Interviewer: The target is a lipocalin family protein from Flavobacteriaceae.

Target sequence: MLLTFVSACSSDDDNNNNESDGTLVGTWIGVSSTFNGQNSGVPDNSIVKFTADNRTEFVYEGFGNNGEDITEYGDWSKNGSTLTITWDDADPGFENYILNITELTESSLKWETEISGEGTLTEAFIKQ

Starting binder: SVPVGFVILKLMELMLKGKKEETRKFIEEYATDETEGMYLKSQQFVVAVTGTENPRRTYEELQ

Folding the sequences together gives this model.
């Protein structure tokens, strides 16, 4: 009993989802990316923004015509370490983009995604 | 449209797997004004993590 649910005493103290969600709110600047432990540069989505009304904005710097930026918009939802982006106007089957948060502090955000059958891409950001 | 993150992850997958024909078909089917940029970025990623040039060295060589 106690071994399995000692967390019951601390879970009410620490399980305020609003505090965890509030930490994500802000603008984050990409600083590093790794694939299976190998440096792969900086995140493609080099600027990401999350607002308290559950809106999000991803900026892919230089991906557009003539080196212009591409910005994509959606809704964000966080459940524990799982961050779901639901993209505006996505084709069927491409609505939900799933990220696994591995670090979230007031100044640091890291998450993982999978490249199917090849490995894990980790992206790291600092808060602006 | 197909969000950029999905396109890039798929291109990275196909390139890492060395699937030359599947990469060509994907580009032909889903080409947009920005597809060249997405392809070049995906190629840059593969070079960075493998230390070798992708056998599909430039987008122009595919066309």
């Amino acid at each position: 009993m106690l071994l399995t649910f000692v967390s019951a005493c601390s879970s009410d103290d620490d399980n305020n989802n609003n505090e965890s969600d509030g930490t994500l709110v802000g603008t984050w600047i990409g600083v590093s990316s790794t694939f299976n432990g190998q440096n792969s540069g900086v995140p493609d989505n080099s600027i990401v923004k999350f607002t308290a009304d559950n809106r999000t904005e991803f900026v892919y710097e230089g991906f557009g015509n003539n080196g212009e930026d591409i910005t994509e918009y959606g809704d964000w939802s966080k459940n524990g370490s799982t961050l779901t982006i639901t993209w505006d106007d996505a084709d069927p089957g491409f609505e939900n983009y799933i990220l696994n948060i591995t670090e979230l502090t007031e100044s640091s955000l890291k998450w993982e995604t999978e490249i199917s059958g090849e490995g894990t891409l980790t992206e790291a950001f600092i808060k602006q | 449209s197909v969000p950029v993150g999905f396109v890039i992850l798929k291109l990275m997958e196909l390139m890492l797997k060395g699937k030359k024909e599947e990469t060509r078909k994907f580009i032909e089917e889903y080409a947009t004004d920005e597809t060249e940029g997405m392809y070049l970025k995906s190629q840059q990623f593969v070079v960075a993590v493998t230390g070798t040039e992708n056998p599909r060295r430039t987008y122009e060589e595919l066309q």

Designer: Every structure and binding outcome here is predicted, not measured.

Interviewer: What do V4→W and E34→W do to the binder?

Designer: This design is predicted to bind more weakly. W4 keeps valine's contacts with target Y60, I70 and E72 and adds F63, while W34 loses glutamate's contact with target I70. Either bulky ring could be responsible.

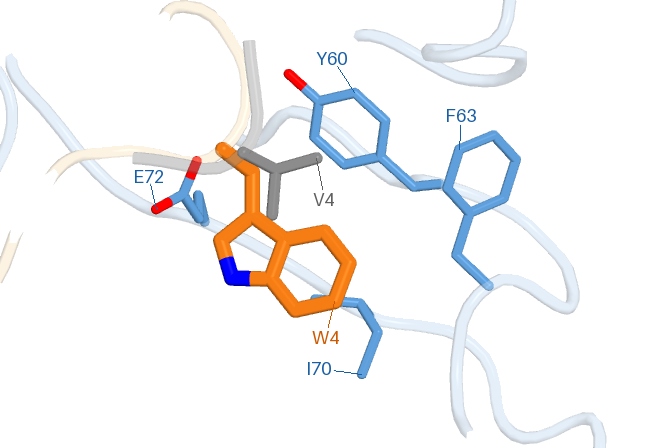
V4→W, old side chain gray and new orange, with target Y60, F63, I70 and E72 in blue. The close-ups each come from a single predicted structure, whose polar contacts are dashed; only those that persist from model to model count as bonds in the text.

Interviewer: What about I8→F, L9→R and L16→K?

Designer: The design comes out far behind in the prediction, with no reliable placement. The leucines lay against target Y97, T113, F35 and I115, so charges may suit that largely nonpolar surface poorly.

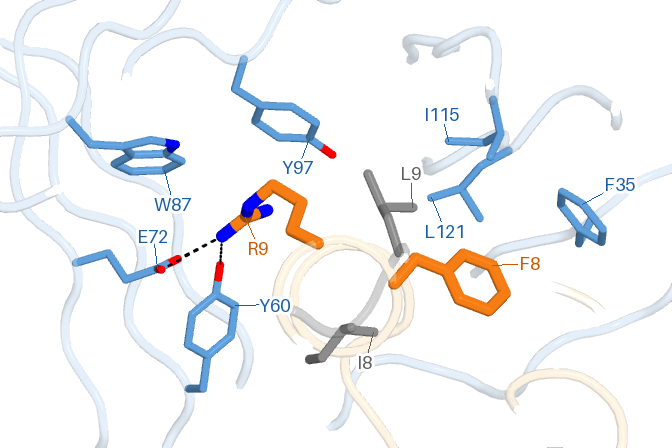
L9→R and I8→F with target Y60, W87, Y97 and I115.

Interviewer: And V2→Y, L9→Y and E13→S?

Designer: A much weaker binder is expected. The original residues touched target F94, Y97, T113 and S116, but without a trustworthy new pose the cause is unclear.

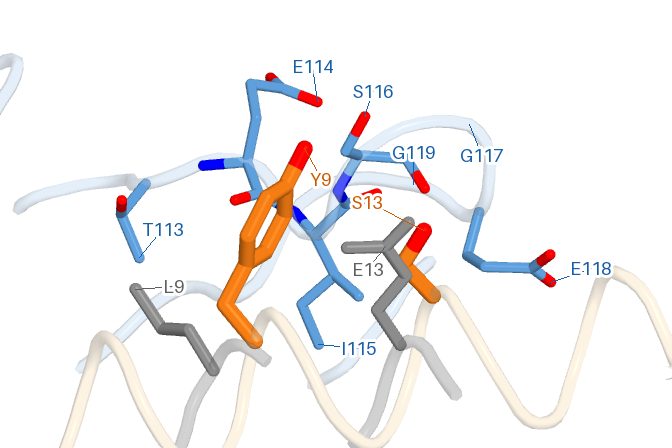
L9→Y and E13→S, overlaid on the parent's pose, with target T113, I115 and S116.

Interviewer: How do M12→R and E13→Q fare?

Designer: Predicted binding is about unchanged, so the parent stays. R12 keeps methionine's contact with target I115 and adds a salt bridge to D44. Q13 gains a hydrogen bond to the target's S116 backbone as binder K17 loses its own.

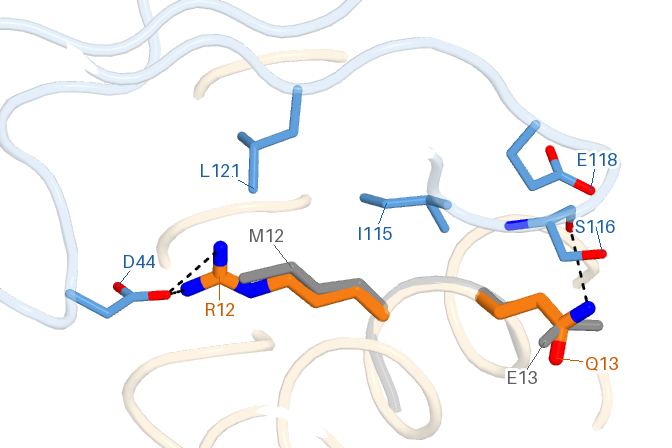
M12→R and E13→Q with target D44, I115 and S116.

Interviewer: What happens with G5→K and E34→D?

Designer: This design is predicted to bind far more tightly and becomes the parent. Glycine hardly reached the target. Lysine runs along target F58, Y60 and Y97, forms salt bridges with D44 and E123, and hydrogen-bonds to N45. Its hydrocarbon stem suits the rings and its charged tip the acids. D34 gives up target I70 and only grazes N65, so K5 probably drives the gain, though the two substitutions come together.

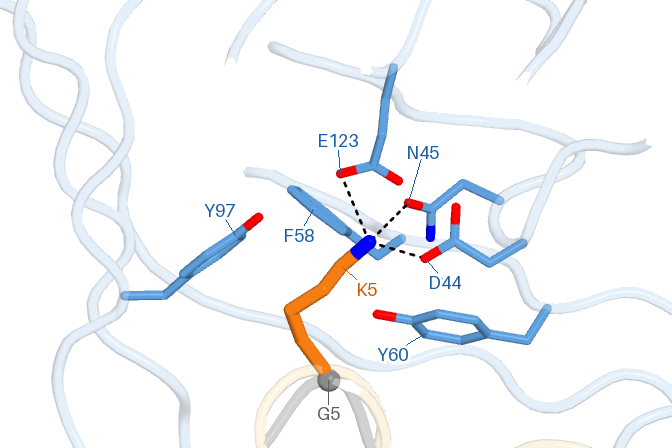
G5→K with target D44, N45, F58, Y60, Y97 and E123.

Interviewer: And D34→L, T35→I and F45→H?

Designer: Together they are computed to be strongly unfavorable. L34 reaches target G64 and I70, while I35 makes no lasting contact. H45 trades phenylalanine's fit against target S33, P43 and D44 for hydrogen bonds to S40 and D44, which may not repay burying a polar ring. Binder K5 also loses target F58.

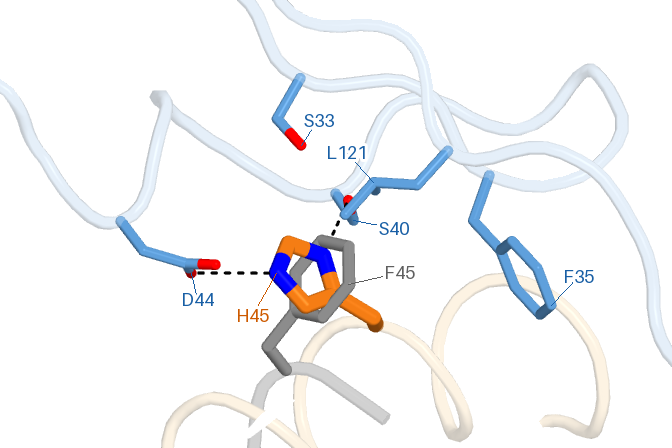
F45→H, with the parent overlaid on the new pose, near target S33, S40 and D44.

Interviewer: What about S1→M and K41→R?

Designer: The prediction is level with the parent, which stays. Position 1 bonds to target D89 and D91 through its backbone, as methionine still does. R41 stays against target F63 and adds a hydrogen bond to the G62 backbone, without evident benefit.

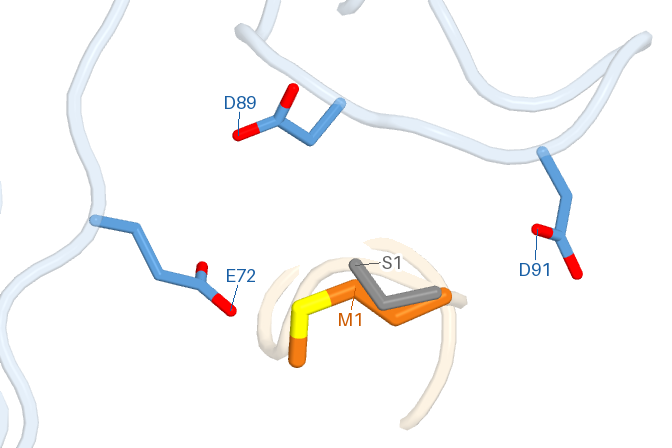
S1→M with target E72, D89 and D91.

Interviewer: How about V4→M, L9→I and E13→L?

Designer: Binding is predicted to be much weaker. The binder shifts: M4 loses target F63, I9 leaves target Y97 and T113 for I115, and L13 leaves target S116 for F35 and E118. Shape may matter here as well as hydrophobicity.

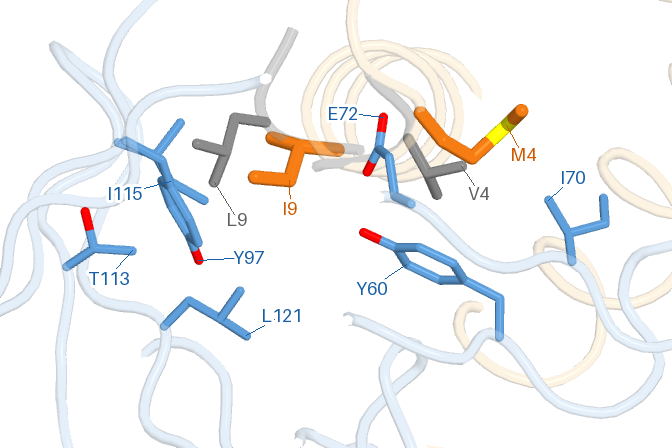
V4→M and L9→I with target Y60, E72, Y97 and I115.

Interviewer: And L9→D, M12→E and K17→I?

Designer: These put the design far behind in the prediction. D9 and E12 make hydrogen bonds but sit near target E123 and D44 respectively, where like charges probably repel. The pose moves, I17 adds target F35, and binder K5 loses its salt bridge to target D44.

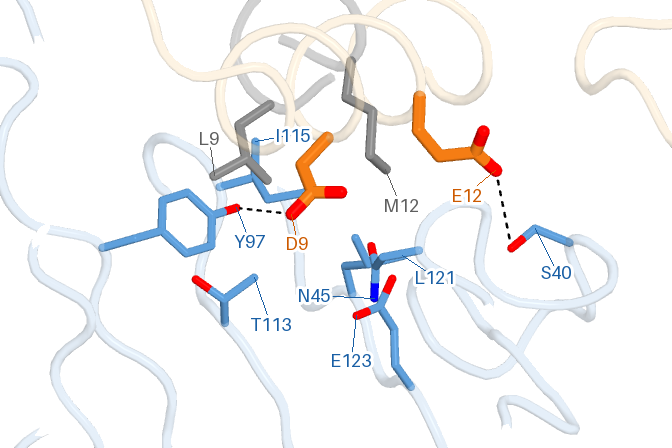
L9→D and M12→E with target S40, Y97 and E123.

Interviewer: What comes of S1→R and S42→K?

Designer: This is expected to be a far weaker binder. R1 gains a salt bridge to target E72, and K42 loses serine's faint contact with target F63. The binder shifts, and its D33, G37 and M38 lose backbone hydrogen bonds to target N65 and F63, which may outweigh the new bridge.

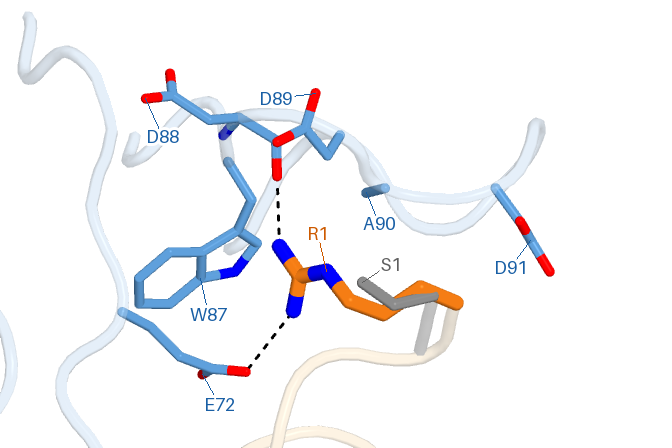
S1→R with target E72, D88, D89 and D91.

Interviewer: And F6→A, P55→V and T58→I?

Designer: The design comes out ahead in the prediction and becomes the parent. A6 keeps target F94 but drops N96, while binder K5 gains target W87 and binder V2 gains target D91. Removing the ring may let the helix settle. Positions 55 and 58 have no stable target contact before or after, so contacts cannot explain any part they play.

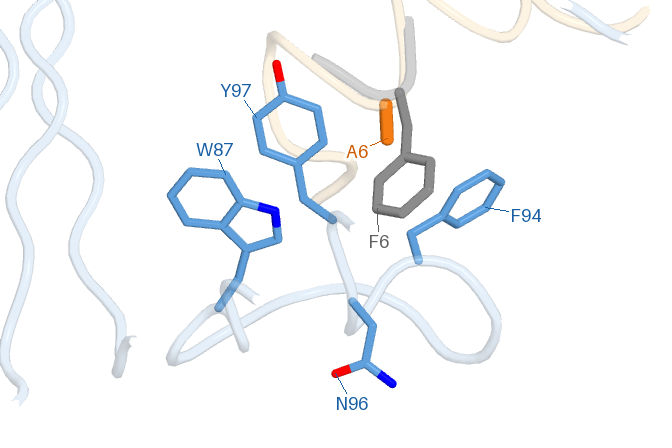
F6→A with target W87, F94, N96 and Y97.

Interviewer: What do D34→E and E36→K do?

Designer: Computed binding hardly changes, and neither is kept. Position 34 loses a backbone hydrogen bond to target N65, and position 36 only brushes that residue with either charge.

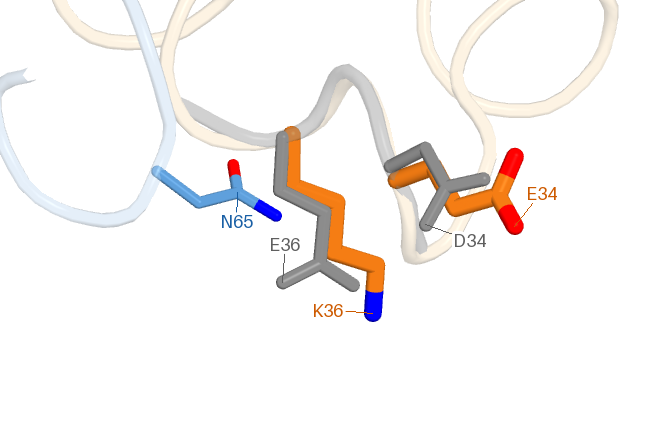
D34→E and E36→K with target N65.

Interviewer: How do M12→Y and S42→L fare?

Designer: The pair is computed to be highly unfavorable. Y12 hydrogen-bonds to target D44 and keeps I115 but loses F35 and L121, while L42 makes no persistent contact. Binder K5 loses target F58 and W87, so the rigid ring may disturb the lysine's fit.

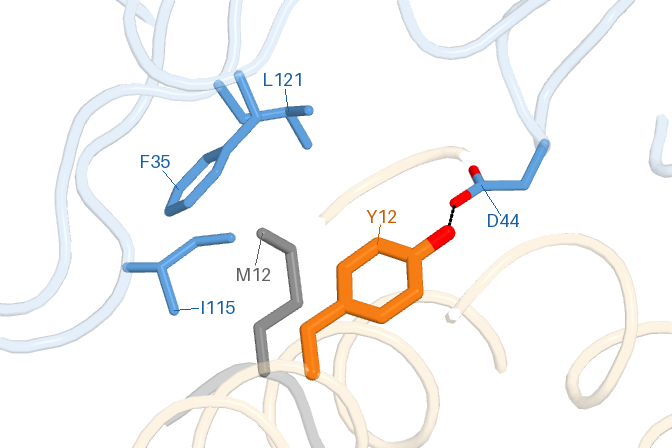
M12→Y with target F35, D44, I115 and L121.

Interviewer: And L9→Y with T35→Y?

Designer: That design is predicted to bind more weakly. Y9 keeps target Y97 and T113, adds hydrogen bonds to both, and reaches I115 and L121. Y35 just skims target N65, as threonine did. These contacts do not explain the loss.

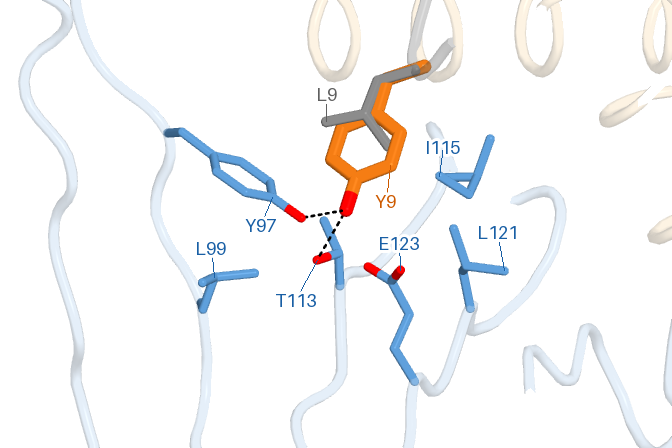
L9→Y with target Y97, T113, I115 and L121.

Interviewer: What about L16→F, E36→D and F45→I?

Designer: In the prediction, this falls far behind. F16 adds target I115, but binder K17 loses its hydrogen bond to target S116 and its packing against E118. D36 gains a backbone bond to target N65, and I45 exchanges target S33 and P43 for F63. Crowding at 16 or poorer fit at 45 could be responsible.

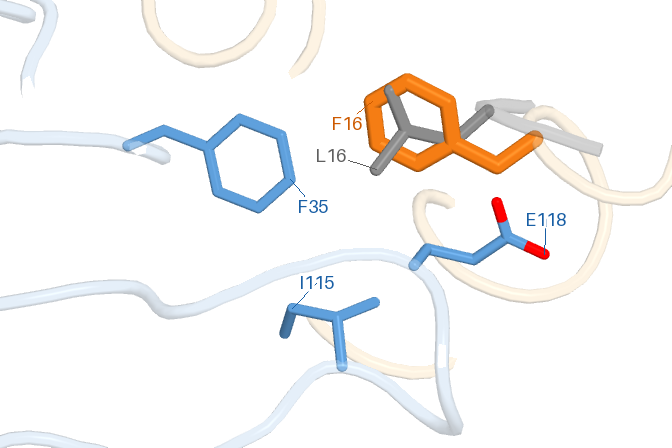
L16→F with target F35, I115 and E118.

Interviewer: And S1→M with G37→E?

Designer: Expected binding is much the same, so the parent stays. M1 preserves the backbone bonds to target D89 and D91. E37 keeps the backbone bond to target N65 and now rests against G64 and N65, with no clear return.

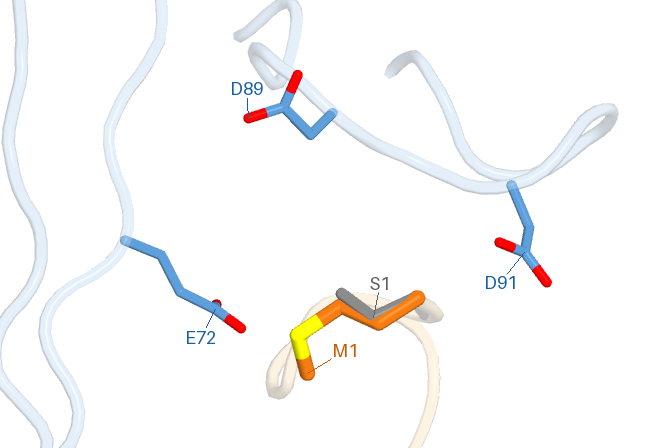
S1→M beside target E72, D89 and D91.

Interviewer: What happens with L9→M, K17→R and F45→V?

Designer: The design comes out about even in the prediction and is not kept. M9 holds target Y97 and T113 and adds I115. R17 keeps the bond to target S116 but loses the E118 salt bridge, and V45 retains target D44 while losing S33 and P43.

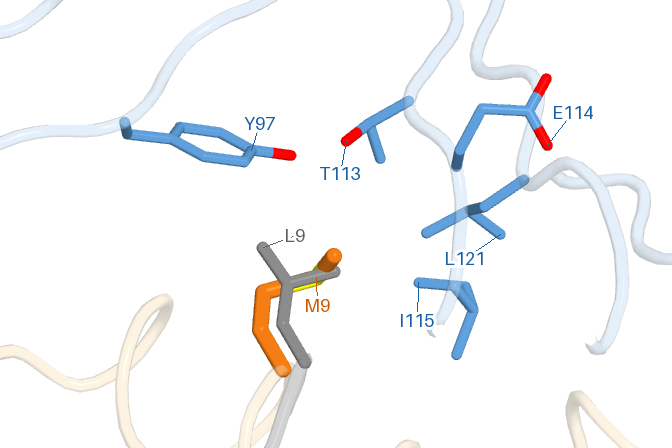
L9→M with target Y97, T113 and I115.

Interviewer: Which design is best overall?

Designer: The one carrying G5→K, F6→A, E34→D, P55→V and T58→I. It is predicted to bind far more tightly than the start, with a confidently modelled interface.

Its sequence is: SVPVKAVILKLMELMLKGKKEETRKFIEEYATDDTEGMYLKSQQFVVAVTGTENVRRIYEELQ

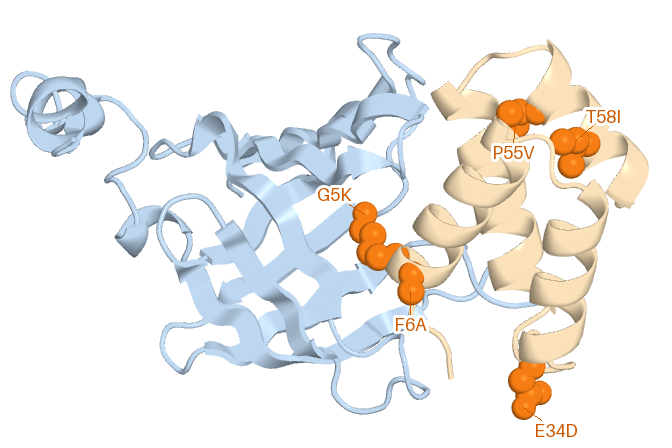
The final complex, target pale blue and binder pale orange, with side chains that differ from the start as orange spheres.

Interviewer: What does this target want from a binder?

Designer: The substitutions come in groups, so each preference is an inference. Above all, the predictions favor lysine at binder position 5, reaching past the target's aromatic rings to D44 and E123. Around it they favor valine at 4, a small residue at 6, and leucine or methionine at 9 against target Y97 and T113. Methionine at 12 and leucine at 16 cover target F35, though flexible arginine is tolerated at 12.

They also favor preserving the backbone bonds from binder position 1 to target D89 and D91, and from binder 33, 37 and 38 to target N65 and F63. Binder position 17 suits a long basic side chain near target E118, and 45 suits phenylalanine, with valine tolerated. The predictions argue against charge or tyrosine at binder position 9, an acid or tyrosine at 12, and extra contacts that come at the cost of shifting the pose or unseating K5.